Substitutions in a minibinder against a Paenibacillus GAF domain-containing protein

The target is a GAF domain-containing protein from Paenibacillus.

Target sequence: MAWWNEVRQMIYPSMEENVDQEIQQELDSLCKITTSDFSGLAWIDLQDSRIRWLYVSGNTNERYKRLAQKLGRGLAGLVMKLGRPIIIDAVMNEKELSRLQHDYPIMLVEHLHTALAVPIKLQDETRAVLLIGNRSDRYYEDNDLHLVSNLIDRFEQLLQ

Starting minibinder sequence: DEFLKKFMSEEEYKSYKAGKQYGPAKASLAIYRMSNQVKRLLKEHGVYNEEVKELRKKYAERFRKAKLGEIQKIKGEFVNDLWEAVKKQQ

A model of the two together, with the target as the first chain:
Amino acid sequence: MAWWNEVRQMIYPSMEENVDQEIQQELDSLCKITTSDFSGLAWIDLQDSRIRWLYVSGNTNERYKRLAQKLGRGLAGLVMKLGRPIIIDAVMNEKELSRLQHDYPIMLVEHLHTALAVPIKLQDETRAVLLIGNRSDRYYEDNDLHLVSNLIDRFEQLLQ
Amino acid sequence: DEFLKKFMSEEEYKSYKAGKQYGPAKASLAIYRMSNQVKRLLKEHGVYNEEVKELRKKYAERFRKAKLGEIQKIKGEFVNDLWEAVKKQQ
Repeated sequence: MAWWNEVRQMIYPSMEENVDQEIQQELDSLCKITTSDFSGLAWIDLQDSRIRWLYVSGNTNERYKRLAQKLGRGLAGLVMKLGRPIIIDAVMNEKELSRLQHDYPIMLVEHLHTALAVPIKLQDETRAVLLIGNRSDRYYEDNDLHLVSNLIDRFEQLLQ
Repeated sequence: DEFLKKFMSEEEYKSYKAGKQYGPAKASLAIYRMSNQVKRLLKEHGVYNEEVKELRKKYAERFRKAKLGEIQKIKGEFVNDLWEAVKKQQ
């Protein structure tokens, strides 16, 4: 059966590198479309139930690679637990910003003042979180949520 | 870097820069995508029956419990078991 080589290729992938580039391109585009300094895609590993940032755009360092939050912890963990979007508004003073950044490590390591994070559901389960963020106090509004929401289907396709 | 030093001890900062927690999550995504793509391809060829469905469930659990060093062996077993199940339908 000639098509059986395609099954082998799915199981032994060179194709995973191509999807990495496509996801990265979508995150880069998301920064531009939403006028954001940073975007990222987090994934839950069901083996240990830890949420890790697999892809980022606009990062200033590699610290995101060491973040592994439990369900319900951190911004991505909270979005996954609740299954709905969370918007973190700009804060007015350094004390509140510092406290917020310590509660949400992705905001700490990338120096974000504002963030919008949305769940990505695959087969009726939240498996990923898509985040955008700014280092200025520019906050996100309903239009930004609409822009991000229009791209969720694309990320669902890439992740499956 | 200097911004983060204000919020960490020197030992925490050194551990943080060592960068340890990246690899397992990419493997998890890759396996999830592979399993879904295999399902789609087998459906397209009309060979996604109950035996094949049960094999995917069996291997999804095996992959979930596997250590990273076991993944390639389990993939080989998966390909072989799928082949035998598909051959029966010929």

All structures and binding outcomes described here come from computational prediction, and none has been measured.

1. With K26L+G76E, predicted affinity falls sharply relative to the starting design, which remains the incumbent (the best design so far). Originally, binder Lys26 lies against target Tyr55, and the backbone of binder Gly76 hydrogen-bonds to target Tyr12. The candidate has no reliable modelled pose. A glutamate may crowd the close approach that glycine allows, but the effects of the two substitutions cannot be separated.

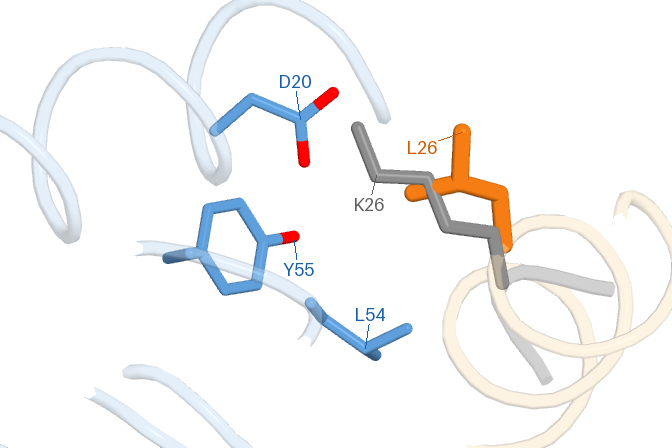
K26L near target Asp20, Leu54 and Tyr55, with the old side chain gray, the new one orange and target residues blue. Throughout, dashed lines are the polar contacts of just the one model drawn; a bond that most other predictions lack is treated as absent in the text.

2. The Y32D candidate is predicted to bind more weakly and is dropped. Tyr32, on binder helix 2, rests against target Trp43, Leu122 and Arg127, whereas the aspartate version cannot be placed with confidence. A short, charged side chain probably cannot replace the broad ring surface, even with an arginine nearby.

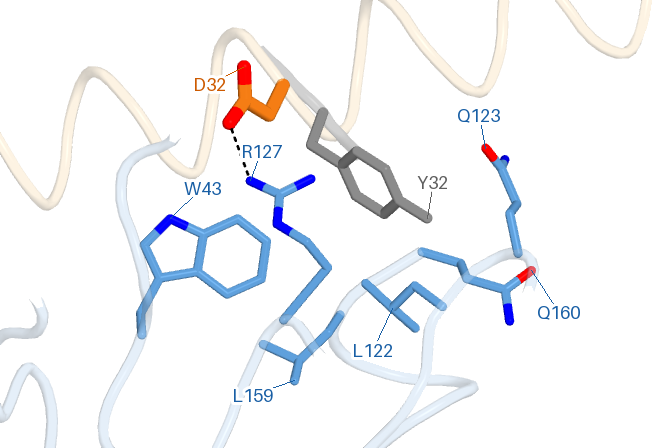
Y32D with target Trp43, Leu122, Gln123 and Arg127.

3. K17I+L29V leaves predicted affinity essentially unchanged, so the incumbent stands. Binder position 17 makes no consistent target contact as either residue. Binder Leu29 touches target Trp43, Leu54, Tyr55 and Leu159, but the shorter valine reaches only Trp43. Elsewhere, binder Lys75 loses its hydrogen bond to the target Ile11 backbone, while binder Tyr22 gains hydrogen bonds to the backbone of target Trp53 and Leu54, which may offset the losses.

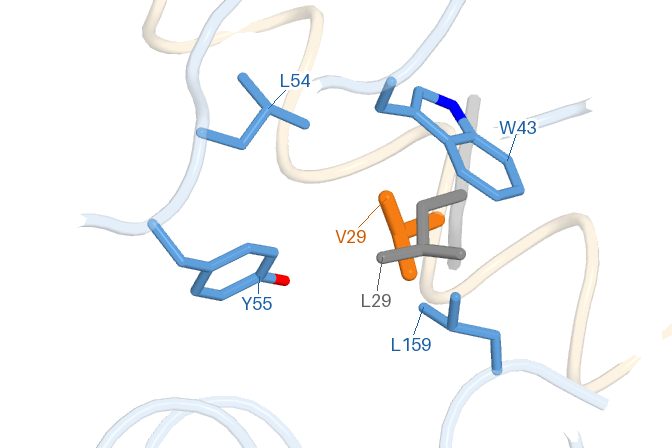
L29V with target Trp43, Leu54, Tyr55 and Leu159.

4. For D1L+Q21E, predicted affinity holds level, and neither substitution is kept. Leucine at the binder's N terminus removes the salt bridge from Asp1 to target Arg63. Binder Gln21 lies against target Arg66, while glutamate only grazes Lys65 and Arg66, despite their complementary charge. Neither original contact appears essential.

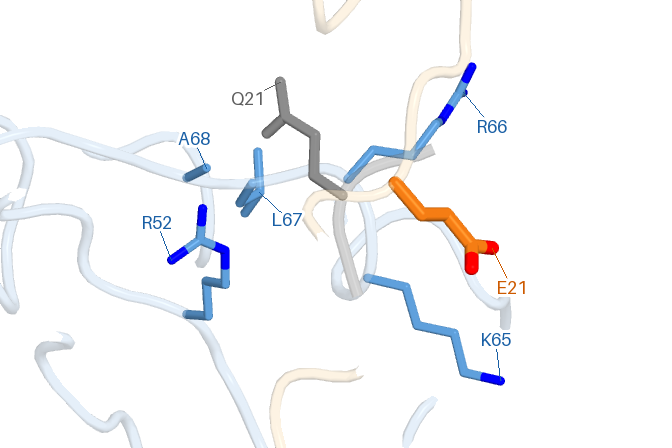
Q21E with target Lys65, Arg66 and Leu67.

5. Y32I+R64W is predicted to bind much more weakly and is set aside. In the incumbent, binder Tyr32 covers target Trp43, Leu122 and Arg127, and the backbone of Arg64, on binder helix 3, hydrogen-bonds to target Gln47. No dependable pose emerges for the candidate. Isoleucine is hydrophobic but lacks a flat ring, which may matter here, although the bulky tryptophan at 64 could also be responsible.

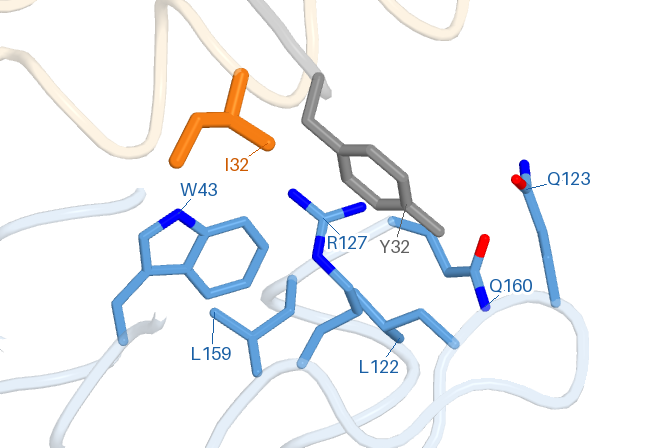
Y32I with target Trp43, Leu122, Arg127 and Leu159.

6. Under F3T+Y32A, predicted affinity falls steeply, and the starting design remains the incumbent. The candidate's placement on the target is uncertain. Binder Phe3 has no persistent target contact to lose, whereas alanine strips away the ring that meets target Trp43, Leu122 and Arg127. Position 32 is thus the likelier cause, in line with candidate 2, though an effect of Thr3 on the binder's fold is not excluded.

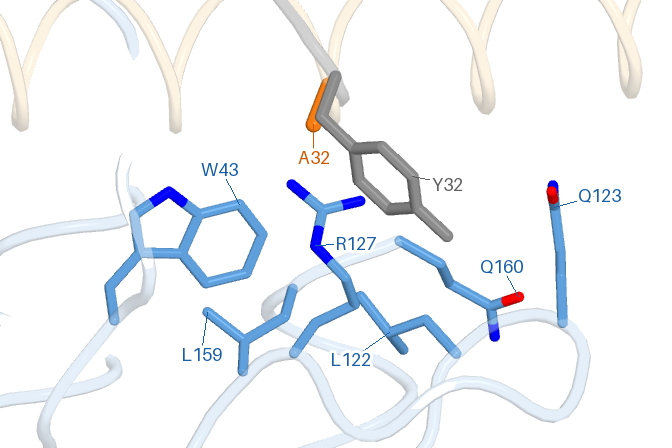
Y32A with target Trp43, Leu122, Arg127 and Leu159.

7. With A30R, predicted affinity rises, and this candidate becomes the incumbent. Ala30, on binder helix 2, touches target Glu16; the longer, positively charged arginine forms a salt bridge with target Asp20. Binder Gln21 also gains hydrogen bonds to the backbone of target Lys65 and Arg66, and binder Phe3 now meets target Leu108. Matching a basic side chain to this acidic patch is the most direct explanation.

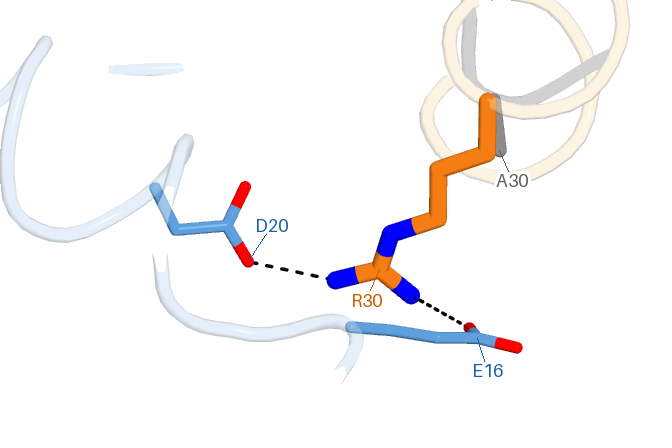
A30R with target Glu16 and Asp20.

8. V79N is predicted to bind far more weakly than the new incumbent and is discarded. Val79, on binder helix 4, sits against target Ile11 and Tyr12, and with asparagine the complex has no trustworthy pose. The two side chains are similar in size, so the likely problem is polarity: an amide pressed against this hydrophobic surface would give up water with little in return.

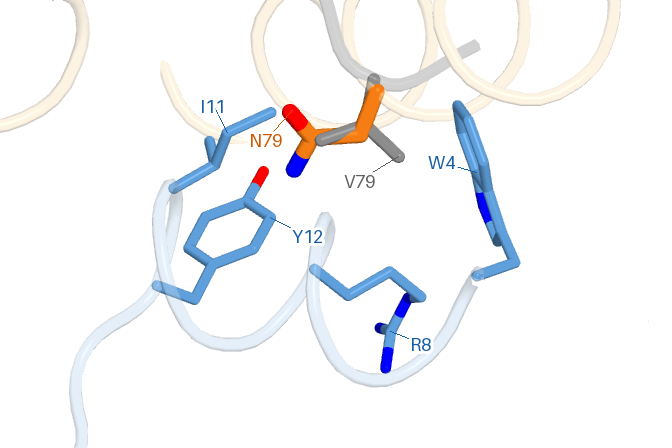
V79N overlaid on the earlier design's pose, with target Trp4, Arg8, Ile11 and Tyr12.

9. Y32W makes no appreciable difference to predicted affinity, and tyrosine is retained. The binder's tryptophan keeps the packing against target Trp43, Leu122 and Arg127, but lacks the hydrogen bond to target Gln123 that Tyr32 makes in this incumbent. Binder Gln21 also loses contacts with target Lys65 and Arg66. Set beside the aspartate, isoleucine and alanine candidates, this suggests that an aromatic ring matters at position 32 and the hydroxyl is dispensable.

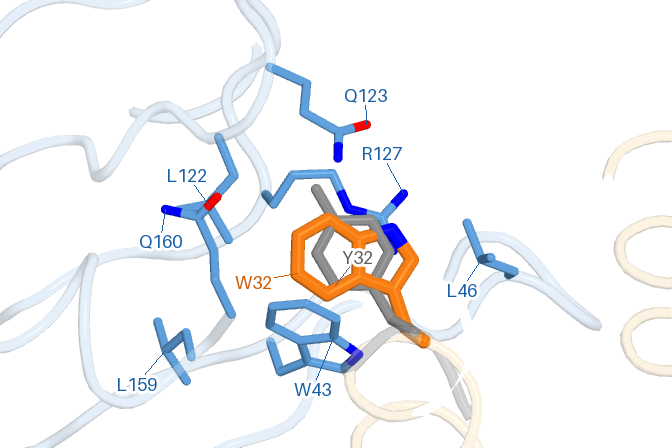
Y32W with target Trp43, Leu122, Gln123 and Arg127.

10. N36D lowers predicted affinity and is not carried forward. Binder residue 36 hydrogen-bonds to target Gln123 as either asparagine or aspartate. Binder Gln21 loses its bonds to the backbone of target Lys65 and Arg66, but candidate 9 tolerates that loss, and other contacts appear, including a hydrogen bond from binder Ser28 to target Asp45. The contacts do not explain the decline; partial burial of the new charge is one possibility.

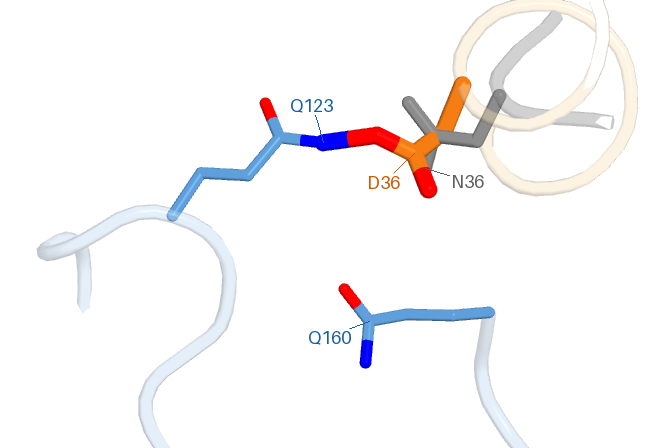
N36D with target Gln123 and Gln160.

11. For R64K+V79N, predicted affinity falls a long way, leaving the incumbent in place. Binder Arg64 lies against target Leu46 and Gln47, with a backbone hydrogen bond to the latter, and binder Val79 contacts target Ile11 and Tyr12. The candidate yields no convincing pose. Because V79N alone has a similar effect, the result says little about lysine at 64.

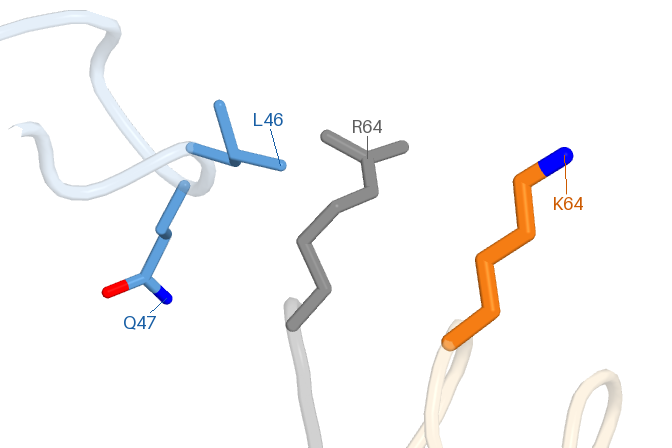
R64K overlaid on the earlier design's pose, with target Leu46 and Gln47.

12. Q21E+L41V is predicted to bind about as tightly as the incumbent and is not adopted. Glutamate at binder position 21 gives up the packing and hydrogen bonds that glutamine makes along target Lys65, Arg66 and Leu67, again suggesting that this contact is optional. Binder Val41 preserves the contacts of Leu41 with target Glu6, Val7 and Met10, and binder Val38 newly touches Val7. A smaller hydrophobic residue seems adequate against this target helix.

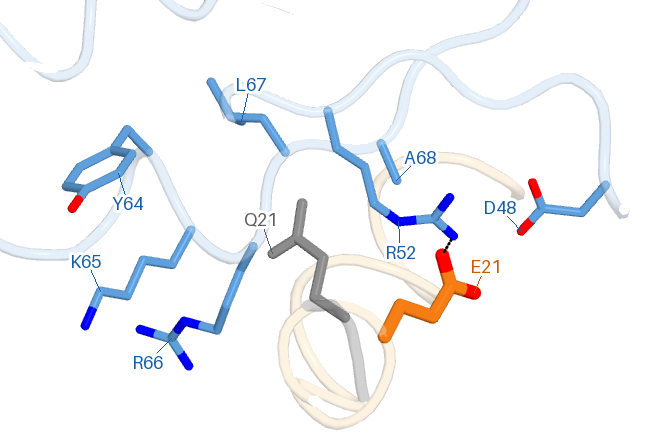
Q21E with target Tyr64, Lys65, Arg66 and Leu67.

13. With L82K, the binder is predicted to bind more weakly, so leucine stays. Leu82, on binder helix 4, packs against target Trp4, whereas lysine finds no stable contact and the pose shifts. Salt bridges form from binder Lys26 to target Asp20 and from binder Arg33 to target Glu16, while binder Phe3, Phe7 and Tyr16 lose contacts. The new charge pairs apparently do not make up for the lost hydrophobic packing.

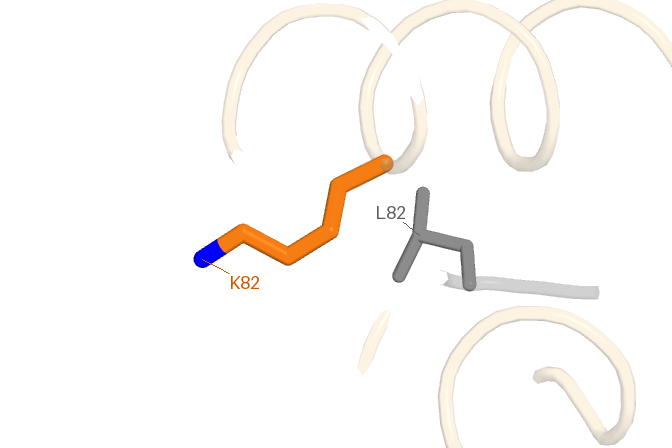
L82K, with the old binder overlaid on the new pose and no target residue near enough to be drawn.

14. R40E+K65I brings a large fall in predicted affinity and is rejected. In the incumbent, binder Arg40 only brushes target Gln160, and binder Lys65 only brushes target Gln47. The candidate has no well-defined pose, an outcome these light contacts do not explain. Both substitutions make the binder more negative, which might be unfavorable near acidic target groups, but neither is tested alone.

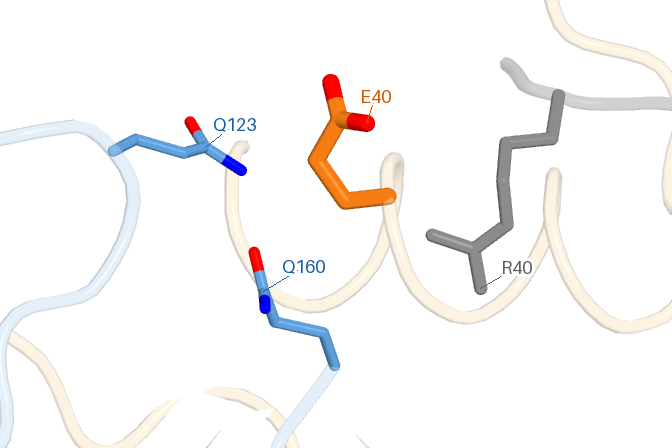
R40E overlaid on the earlier design's pose, with target Gln123 and Gln160.

15. After G19Y, predicted affinity is about the same, and the incumbent is unchanged. Gly19, on binder helix 2, scarcely reaches target Arg66, while tyrosine lies against both Lys65 and Arg66. Meanwhile, binder Phe3, Phe7 and Tyr16 lose their contacts with target Leu108, His102 and Arg66, respectively. The added ring seems to trade one set of peripheral contacts for another.

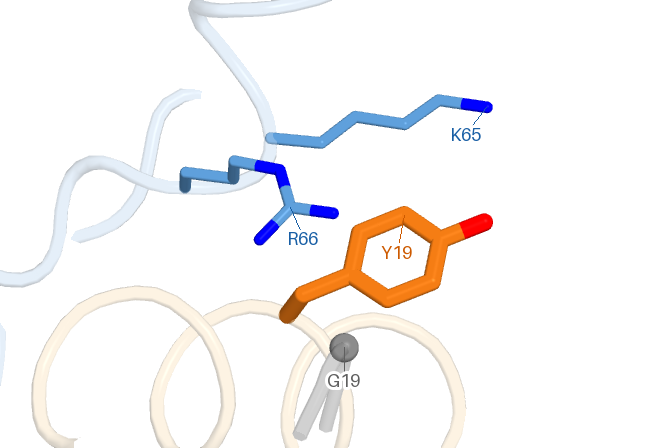
G19Y with target Lys65 and Arg66.

16. The E12Q+L42M candidate is predicted to bind much more weakly and goes no further. In the incumbent, binder Glu12 forms a salt bridge with target Arg50, and binder Leu42 rests on target Trp3. The candidate cannot be positioned reliably. Glutamine removes the charge needed for the salt bridge, and the more flexible methionine may fit the tryptophan less well, so either could contribute.

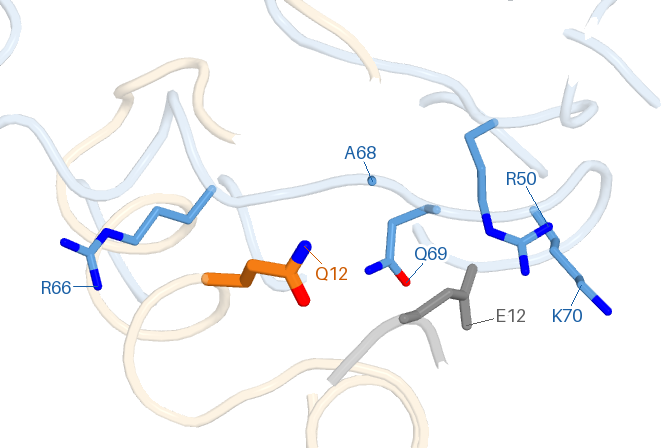
E12Q overlaid on the earlier design's pose, with target Arg50, Arg66 and Lys70.

17. With P24R+H45K, predicted affinity rises sharply, and the candidate replaces the incumbent. Binder Pro24 makes only marginal contact with target Asp45, whereas arginine forms a salt bridge with it and both packs against and hydrogen-bonds to target Gln47. Binder Lys45 touches target Trp3, as the histidine does. Binder Tyr22 and Arg40 gain hydrogen bonds to the backbone of target Leu54 and Gln160, respectively, while binder Phe3, Phe7 and Tyr16 lose contacts. The new contacts point to Arg24, and removing proline may also steady helix 2, but neither substitution is isolated.

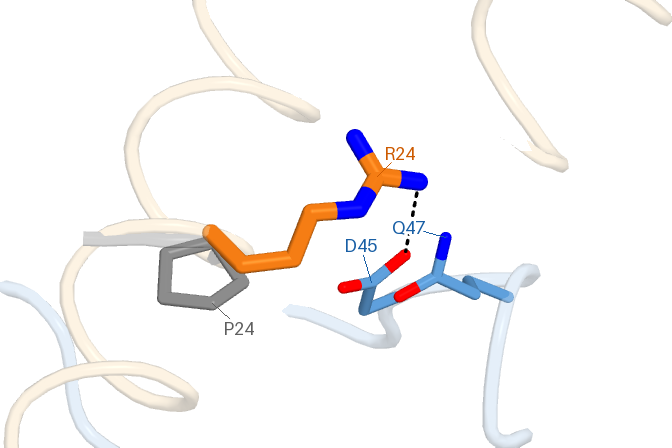
P24R with target Asp45 and Gln47.

18. W83Y leaves predicted affinity steady and is not retained. Either aromatic residue at this position on binder helix 4 packs against target Met1 and Trp4. With tyrosine, binder Val47 and Val79 also reach target Trp3 and Trp4, respectively, and the binder Gly76 backbone hydrogen-bonds to target Tyr12. The smaller ring appears sufficient, though the extra contacts bring no clear benefit.

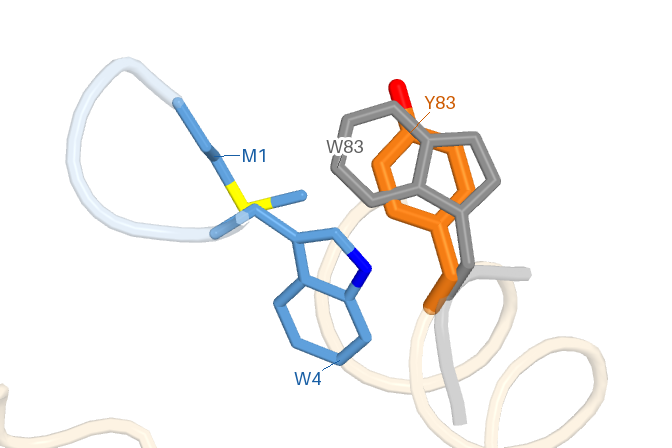
W83Y with target Met1 and Trp4.

The best design overall is candidate 17, which carries P24R+A30R+H45K. It is predicted to bind much more tightly than the starting design, and its interface is modelled with confidence.

Final minibinder sequence: DEFLKKFMSEEEYKSYKAGKQYGRAKASLRIYRMSNQVKRLLKEKGVYNEEVKELRKKYAERFRKAKLGEIQKIKGEFVNDLWEAVKKQQ

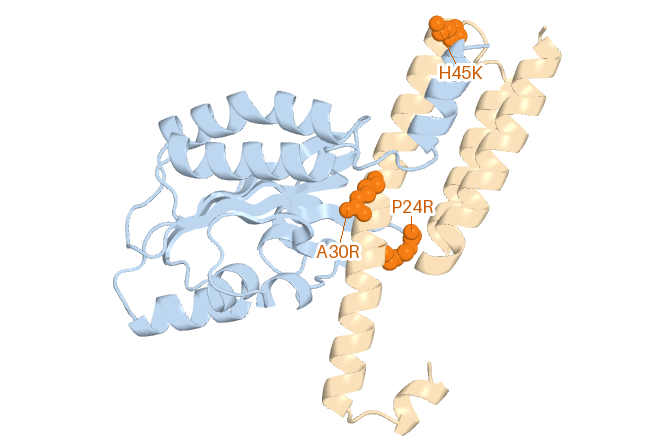
The final complex, with the target pale blue, the binder pale orange and the side chains that differ from the start as orange spheres.

The predictions favor a binder whose helices 2 and 4 cover two largely hydrophobic areas of the target. At the first, binder position 32 calls for an aromatic ring, tyrosine or tryptophan, against target Trp43, Leu122 and Arg127, with leucine or valine nearby at 29. At the second, the target's N-terminal region, binder Val79 and Leu82 supply nonpolar packing against Ile11 and Trp4. An aromatic residue at binder position 83 and leucine or valine at 41 also suit this area.

Around these areas, the predictions favor arginine at binder position 30, facing target Asp20, and probably at 24, facing target Asp45 and Gln47, although the latter is tested only alongside Lys45. Neutral asparagine is preferred at binder position 36, beside target Gln123. Contacts from binder positions 1, 19 and 21 appear to matter little.

The predictions argue against non-aromatic residues at binder position 32, polar or charged residues at 79 and 82, and aspartate at 36. The pairs K26L+G76E, R40E+K65I and E12Q+L42M are also best avoided, though the responsible substitution in each remains unresolved.